Single and double edits to a minibinder for a bacterial PilT domain protein

The target is a bacterial PilT domain protein, with the sequence: MNKNIVLDTNVLLTALTSSRGTSHRLVAMIEDDRFRLHVSTPLVAEYESVLKRGRLALSESQIDDVIDFICARATHHQIFYLWRPALKDPDDDFVLELAVKAGADIVTWNEGDFKRAAQFGVKAVNPRIFLEQLEKTP

The starting design is an 88-residue minibinder: SRGARMKRLARLWIEDVKAFLEARRKYVETGELVKDKDGFLLYPPNITKEKYEKMIRVGEQFAPFAAEEDKALFEALLKALKELEKEA

Predicted structure:
Amino acid sequence: MNKNIVLDTNVLLTALTSSRGTSHRLVAMIEDDRFRLHVSTPLVAEYESVLKRGRLALSESQIDDVIDFICARATHHQIFYLWRPALKDPDDDFVLELAVKAGADIVTWNEGDFKRAAQFGVKAVNPRIFLEQLEKTP
Amino acid sequence: SRGARMKRLARLWIEDVKAFLEARRKYVETGELVKDKDGFLLYPPNITKEKYEKMIRVGEQFAPFAAEEDKALFEALLKALKELEKEA
Repeated sequence: MNKNIVLDTNVLLTALTSSRGTSHRLVAMIEDDRFRLHVSTPLVAEYESVLKRGRLALSESQIDDVIDFICARATHHQIFYLWRPALKDPDDDFVLELAVKAGADIVTWNEGDFKRAAQFGVKAVNPRIFLEQLEKTP
Repeated sequence: SRGARMKRLARLWIEDVKAFLEARRKYVETGELVKDKDGFLLYPPNITKEKYEKMIRVGEQFAPFAAEEDKALFEALLKALKELEKEA
């Protein structure tokens, strides 16, 4: 399946916190080409900031390796902007803007933060539901 | 490496902000709505203060990693965004 997704930062953080979770399994599947990742400059900036402050059991060098891996595999998009705040927290609009640009779904533990995504032709999907869909589609 | 990634991201930020500001200038001067190659507006006319604030914060995160030849342009772009943010 060639599903296009944007990984919200909380999914990546959760994946690196535990080696036995839905988030961990999903991130491990990046190497299997089961989906296409999309990033933008502000998303990578957030990954850098959040993961290095997230009190992970990984060294900064290990965190950098993960971010480098994601950037090497993902499609990087030029930023465009919605003309007004689209989300409840407008500081997160860049996630939606990226998803719209890429034609991608947002994989996030906080689907409620992205309720308005549907009016822009994209959806927010819970990581467990997304993983279940991948496992049903060989 | 991190160093190479951060320098690359600083340059991408420069290119994004240059395109945004050029699109804004054309809109202000002529009313033209400039689009990227995929048909998305590079400058939407009623962009808000919060969007400028985010652009500035991302730029400040990458500013220490800008190549020496880019530093003057990086600072000029940050200054321009801050002026626009005050007006928004």

All structures and binding effects described here are predicted by computation, and none comes from an experiment.

The first mutant carries K51M, in the binder's second helix, and the modelled interface deteriorates sharply. K51 lies against target D93 and forms salt bridges with D93 and E97. Methionine has a similar reach but no charge, and the mutant cannot be placed on the target with confidence. This acidic patch probably needs a positive partner.

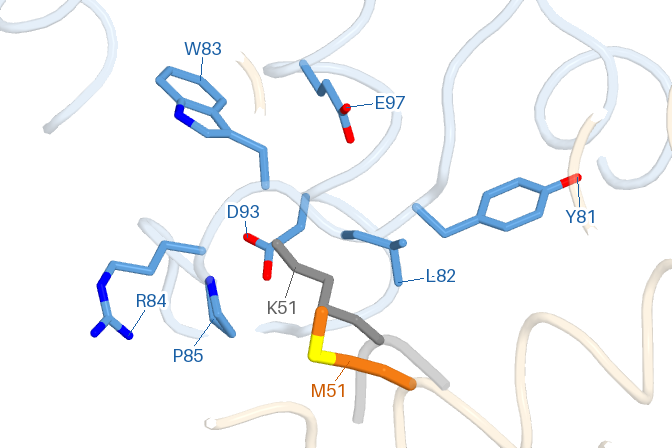
Binder edit K51M near target D93 and E97, with the old side chain in gray, the new one in orange and target residues in blue. The close-ups each come from a single predicted structure, whose polar contacts are dashed; the text follows the consensus of the predictions, so the two can differ.

K51R, at the same position, is favored by the calculation. Arginine keeps the salt bridge to target E97 and rests against target Y81 in place of D93, while binder T48 loses touch with target P85. Its flat, charged end may suit a site that offers both a carboxylate and an aromatic ring. This mutant becomes the running best.

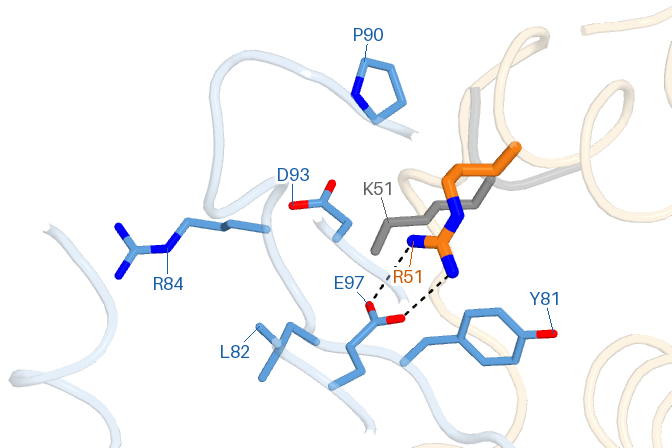
Binder edit K51R, with target Y81, D93 and E97.

With R51Y, the modelled interface is about as good as before. Tyrosine gives up the salt bridge to target E97 but lies against Y81, D93 and F94, and binder K54 gains a salt bridge to target D91. These gains may offset the loss. The running best keeps its arginine.

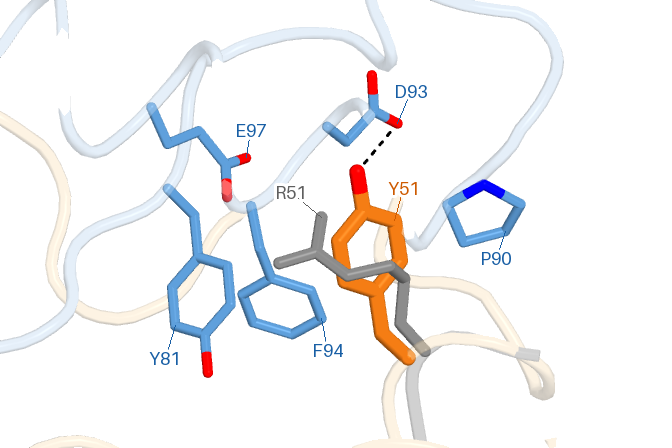
Binder edit R51Y, with target Y81, D93, F94 and E97.

R51I is strongly disfavored by the calculation. Isoleucine still touches target Y81 but cannot pair with E97. Despite new contacts elsewhere, binder F20 loses target Y81, binder F40 loses target F80, and the backbone hydrogen bond from binder L41 to Y81 disappears. A short, branched side chain seems unable to hold this region together.

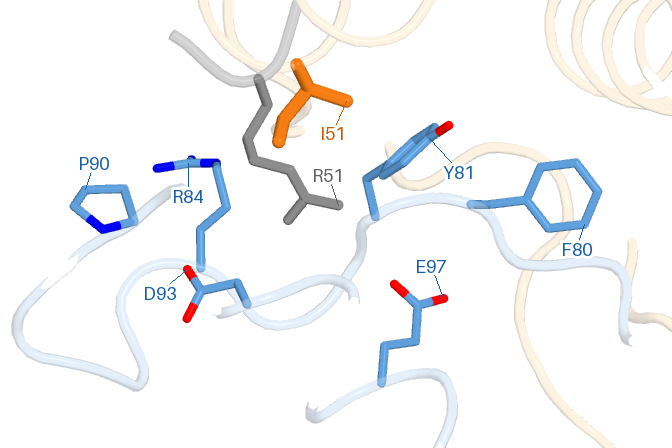
Binder edit R51I, with target F80, Y81 and E97.

M6I, in the binder's first helix, leaves the modelled interface essentially unchanged. Methionine rests against target E48, whereas isoleucine only grazes it, so this contact appears to contribute little. M6 is retained.

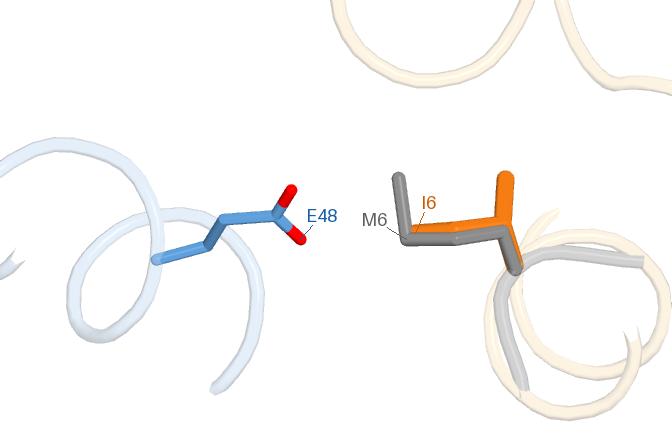
Binder edit M6I, with target E48.

Under R51S, the modelled interface deteriorates greatly. Serine makes a hydrogen bond to the backbone of target Y81, but the salt bridge to E97 is gone. Binder D16 also shifts from target I79 to Q78, and binder F20 leaves Y81. A small polar group is evidently a poor substitute for arginine's reach and charge.

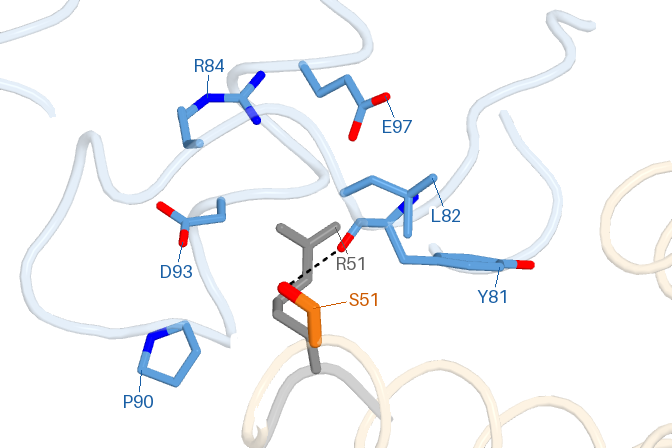
Binder edit R51S, with target Y81 and E97.

The calculation disfavors Q61K, in the binder's second helix. Glutamine both lies against target A45 and forms a hydrogen bond to its backbone. Lysine keeps the contact without the hydrogen bond, suggesting that the amide fits this spot better than a flexible, charged tip does.

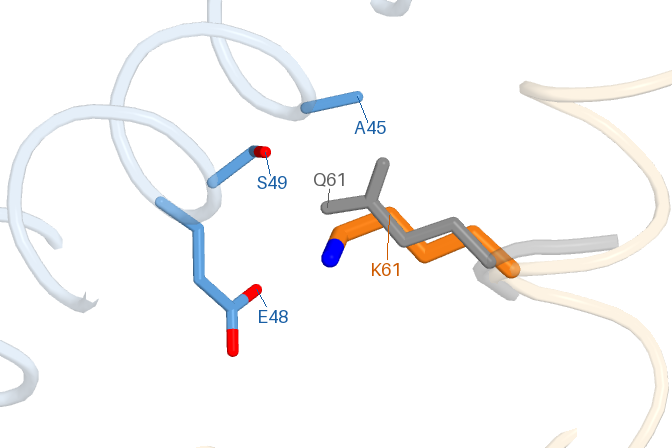
Binder edit Q61K, with target A45, E48 and S49.

The next mutant combines D16L with R51D and is heavily disfavored. In the running best, binder D16 touches target I79, and R51 engages target Y81 and E97. With both replaced, no reliable bound arrangement emerges. An aspartate facing target D93 and E97 would be expected to repel them, although the effects of the two edits cannot be separated.

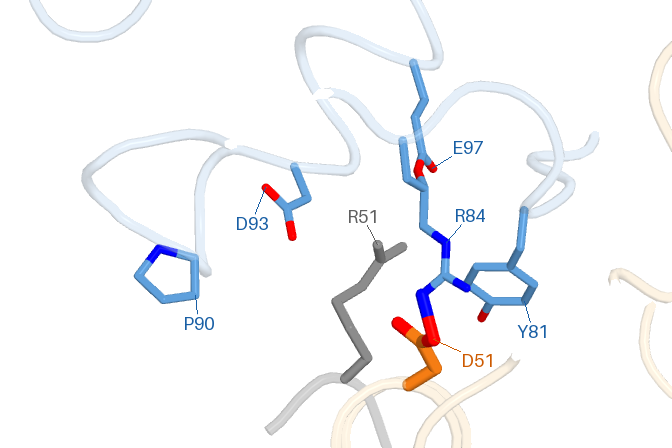
Binder edit R51D, with target Y81, D93 and E97.

D16N alone makes the modelled interface deteriorate markedly. In this first-helix position, aspartate sits against target I79, while asparagine sits against Q78. The edit removes a charge with little change in shape, and the small shift in contacts does not explain so large a penalty. D16 stays.

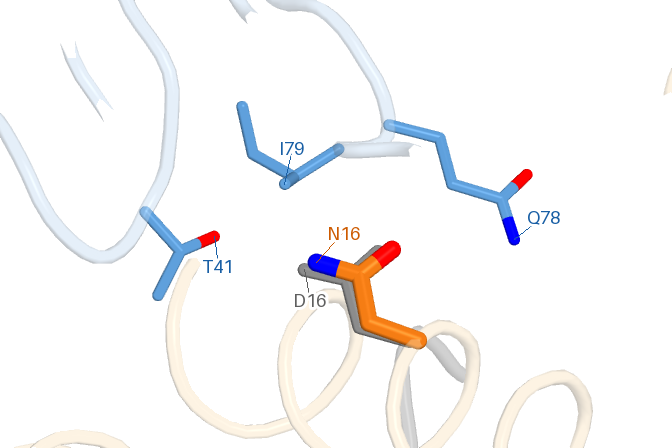
Binder edit D16N, with target Q78 and I79.

When L12Y and N46Y are made together, the modelled interface improves. In the binder's first helix, Y12 touches target H76 just as leucine does. In the binder's loop, N46 contacts only target W83, whereas Y46 spreads along L82, W83, R84 and P85 and forms hydrogen bonds to the backbone of L82 and R84. A large ring with a hydroxyl is a plausible match for an exposed loop, but neither edit is tested alone. Both enter the running best.

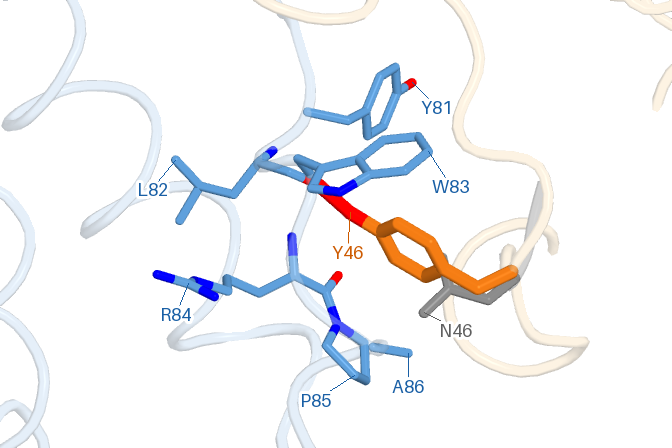
Binder edit N46Y, with target L82, W83, R84 and P85.

The pair R5S and R51H is strongly disfavored. Binder R5, in the first helix, forms salt bridges with target E48, D64 and D68 and lies along I67, D68 and C71. Serine reaches only D68, with which it makes a hydrogen bond. In the current running best, R51 pairs with target D93 as well as E97 and touches Y81 and P90, while histidine touches only L82. The binder shifts on the target, plausibly because it loses charged anchors at two acidic patches at once.

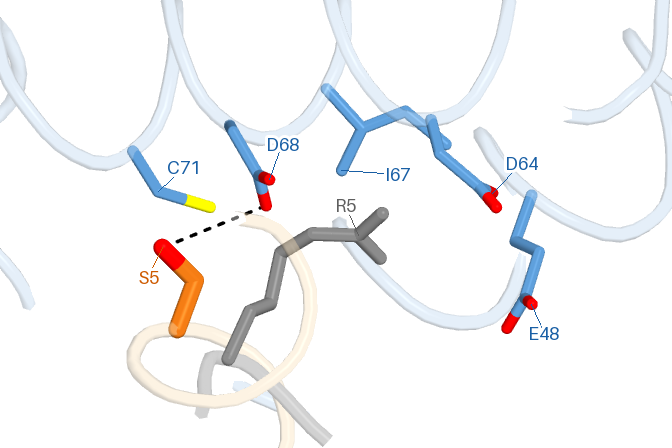
Binder edit R5S, with target E48, D64, I67, D68 and C71.

R5Y with F20K also makes the modelled interface deteriorate severely. Y5 covers much the same target surface as arginine and forms a hydrogen bond to D64, but it makes no salt bridges. K20, also in the first helix, keeps phenylalanine's contact with target Y81 and adds a hydrogen bond to the backbone of I79, while binder D16 loses its own hold on I79. The missing charge at position 5 is a likely cause, though F20K may share the blame.

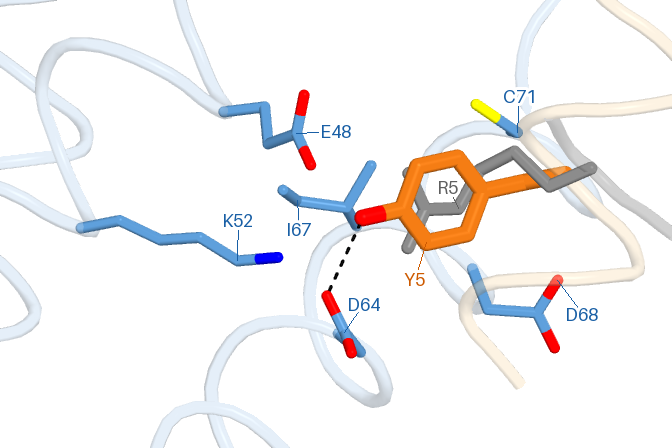
Binder edit R5Y, with target E48, D64, I67, D68 and C71.

R5A, made on its own, is disfavored by a wide margin. Alanine still touches target D68 and C71, but arginine's salt bridges vanish, and so does the one between binder R2 and target E48. This mutant isolates position 5 and supports the inference that the cluster of target E48, D64 and D68 needs a long, positively charged side chain.

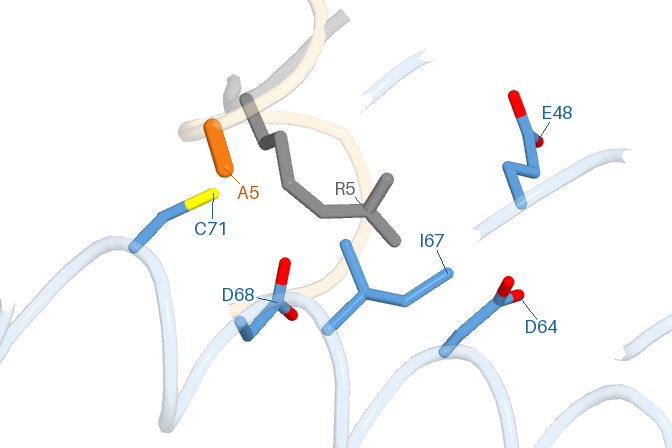
Binder edit R5A, with target E48, D64, D68 and C71.

For R8E combined with L42Y, the modelled interface deteriorates substantially. Binder R8, in the first helix, only brushes target C71, and glutamate finds no stable partner. In the binder's loop, L42 skims target I79 and Y81, and tyrosine skims only Y81. Elsewhere, binder L41 loses its contact with Y81, and binder E50 and R51 lose target P90. The edited residues' faint contacts do not account for the result, and neither edit can be singled out.

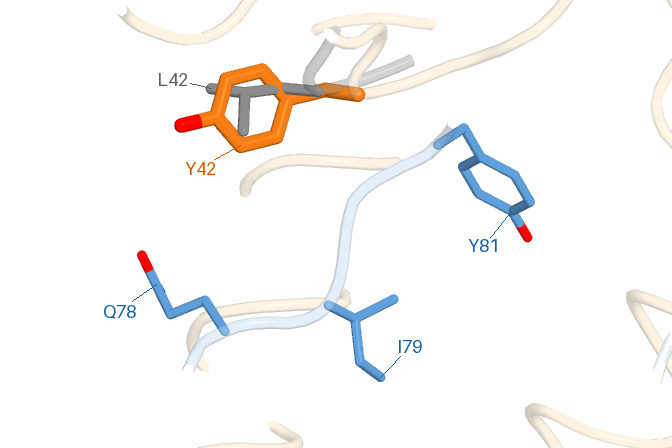
Binder edit L42Y, with target Q78, I79 and Y81.

R51Y is now made in the running best that contains Y12 and Y46, and the calculation strongly disfavors it. Tyrosine keeps arginine's contacts with target Y81 and P90 but forfeits the salt bridges to D93 and E97. The contacts with D93 and F94 seen in the earlier tyrosine mutant do not appear, nor is a new salt bridge gained by binder K54. The loss may therefore go uncompensated, and an edit tolerated in one background can be costly in another.

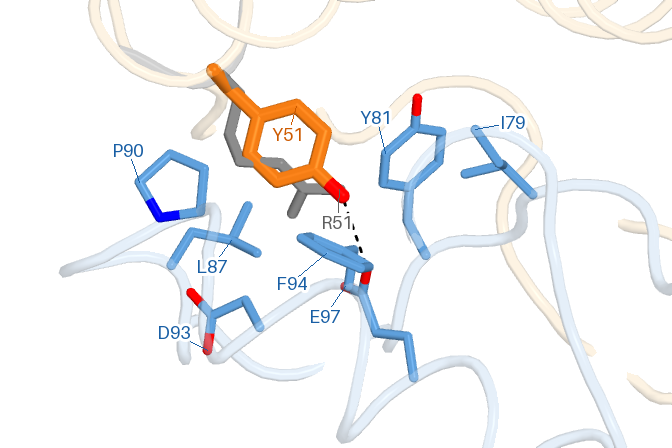
Binder edit R51Y, with target Y81, P90, D93 and E97.

P44S, in the binder's loop, improves the modelled interface. Proline leans on target Y81, whereas serine lies against W83 and forms a hydrogen bond to its backbone. Binder Y46 gains a hydrogen bond to target R84 and loses the one to L82, and binder I47 gains contact with Y81 as L41 gives it up. The salt bridge from binder D38 to target K101 is also lost. Replacing a rigid proline with a small hydrogen-bonding residue may let the two loops settle together more comfortably. S44 joins the running best.

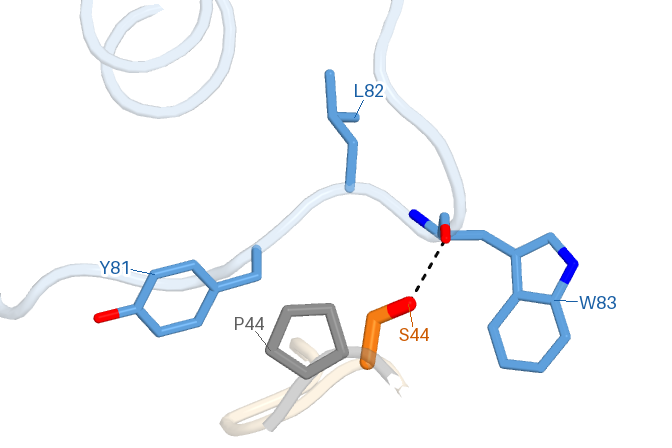
Binder edit P44S, with target Y81, L82 and W83.

A mutant with R51D and Q61R is heavily disfavored. The edits replace the binder residues that pair with target E97 and bond to the backbone of target A45, and the resulting complex is too uncertain for its contacts to be read. Charge repulsion at position 51 again fits the result, but Q61R may contribute.

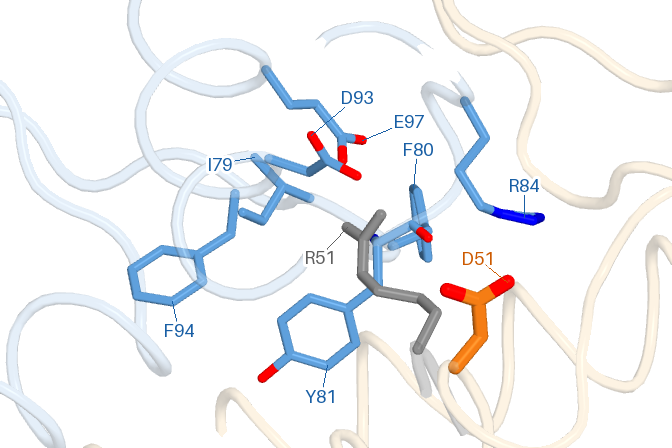
Binder edit R51D, with target Y81, D93 and E97.

The best design overall is the P44S mutant, which also carries L12Y, N46Y and K51R. Its interface is predicted with confidence, and the calculation favors it greatly over the start. Its sequence is: SRGARMKRLARYWIEDVKAFLEARRKYVETGELVKDKDGFLLYSPYITKERYEKMIRVGEQFAPFAAEEDKALFEALLKALKELEKEA

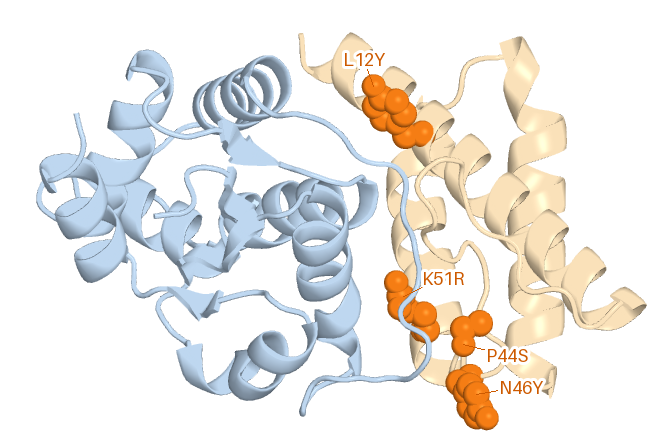
The whole final complex, with the target in pale blue, the binder in pale orange and the side chains that differ from the start as orange spheres.

Against this target, the predictions favor a binder that brings arginine to two acidic patches. Binder R5, accompanied by R2, meets the cluster of target E48, D64 and D68, and binder R51 pairs with target E97 while resting against Y81. Mutants with small, aliphatic or acidic residues at position 51 are all strongly disfavored, and tyrosine is tolerated there in only one background. Every mutant that removes R5 is strongly disfavored too.

Along the target loop from I79 to P85, the predictions favor close packing combined with hydrogen bonds to the backbone. Binder S44 suits target W83, and Y46, favored together with Y12, lies over W83 and R84. Binder F20 and I47 cover target Y81, and the backbone of binder L41 bonds to it. Aspartate is preferred to asparagine at position 16, beside target I79, and glutamine to lysine at position 61, beside target A45. Position 6 accepts either methionine or isoleucine. The changes to avoid are those that remove or reverse the anchoring charges, along with the combination of R8E and L42Y, which is disfavored even though both positions lie at the edge of the interface.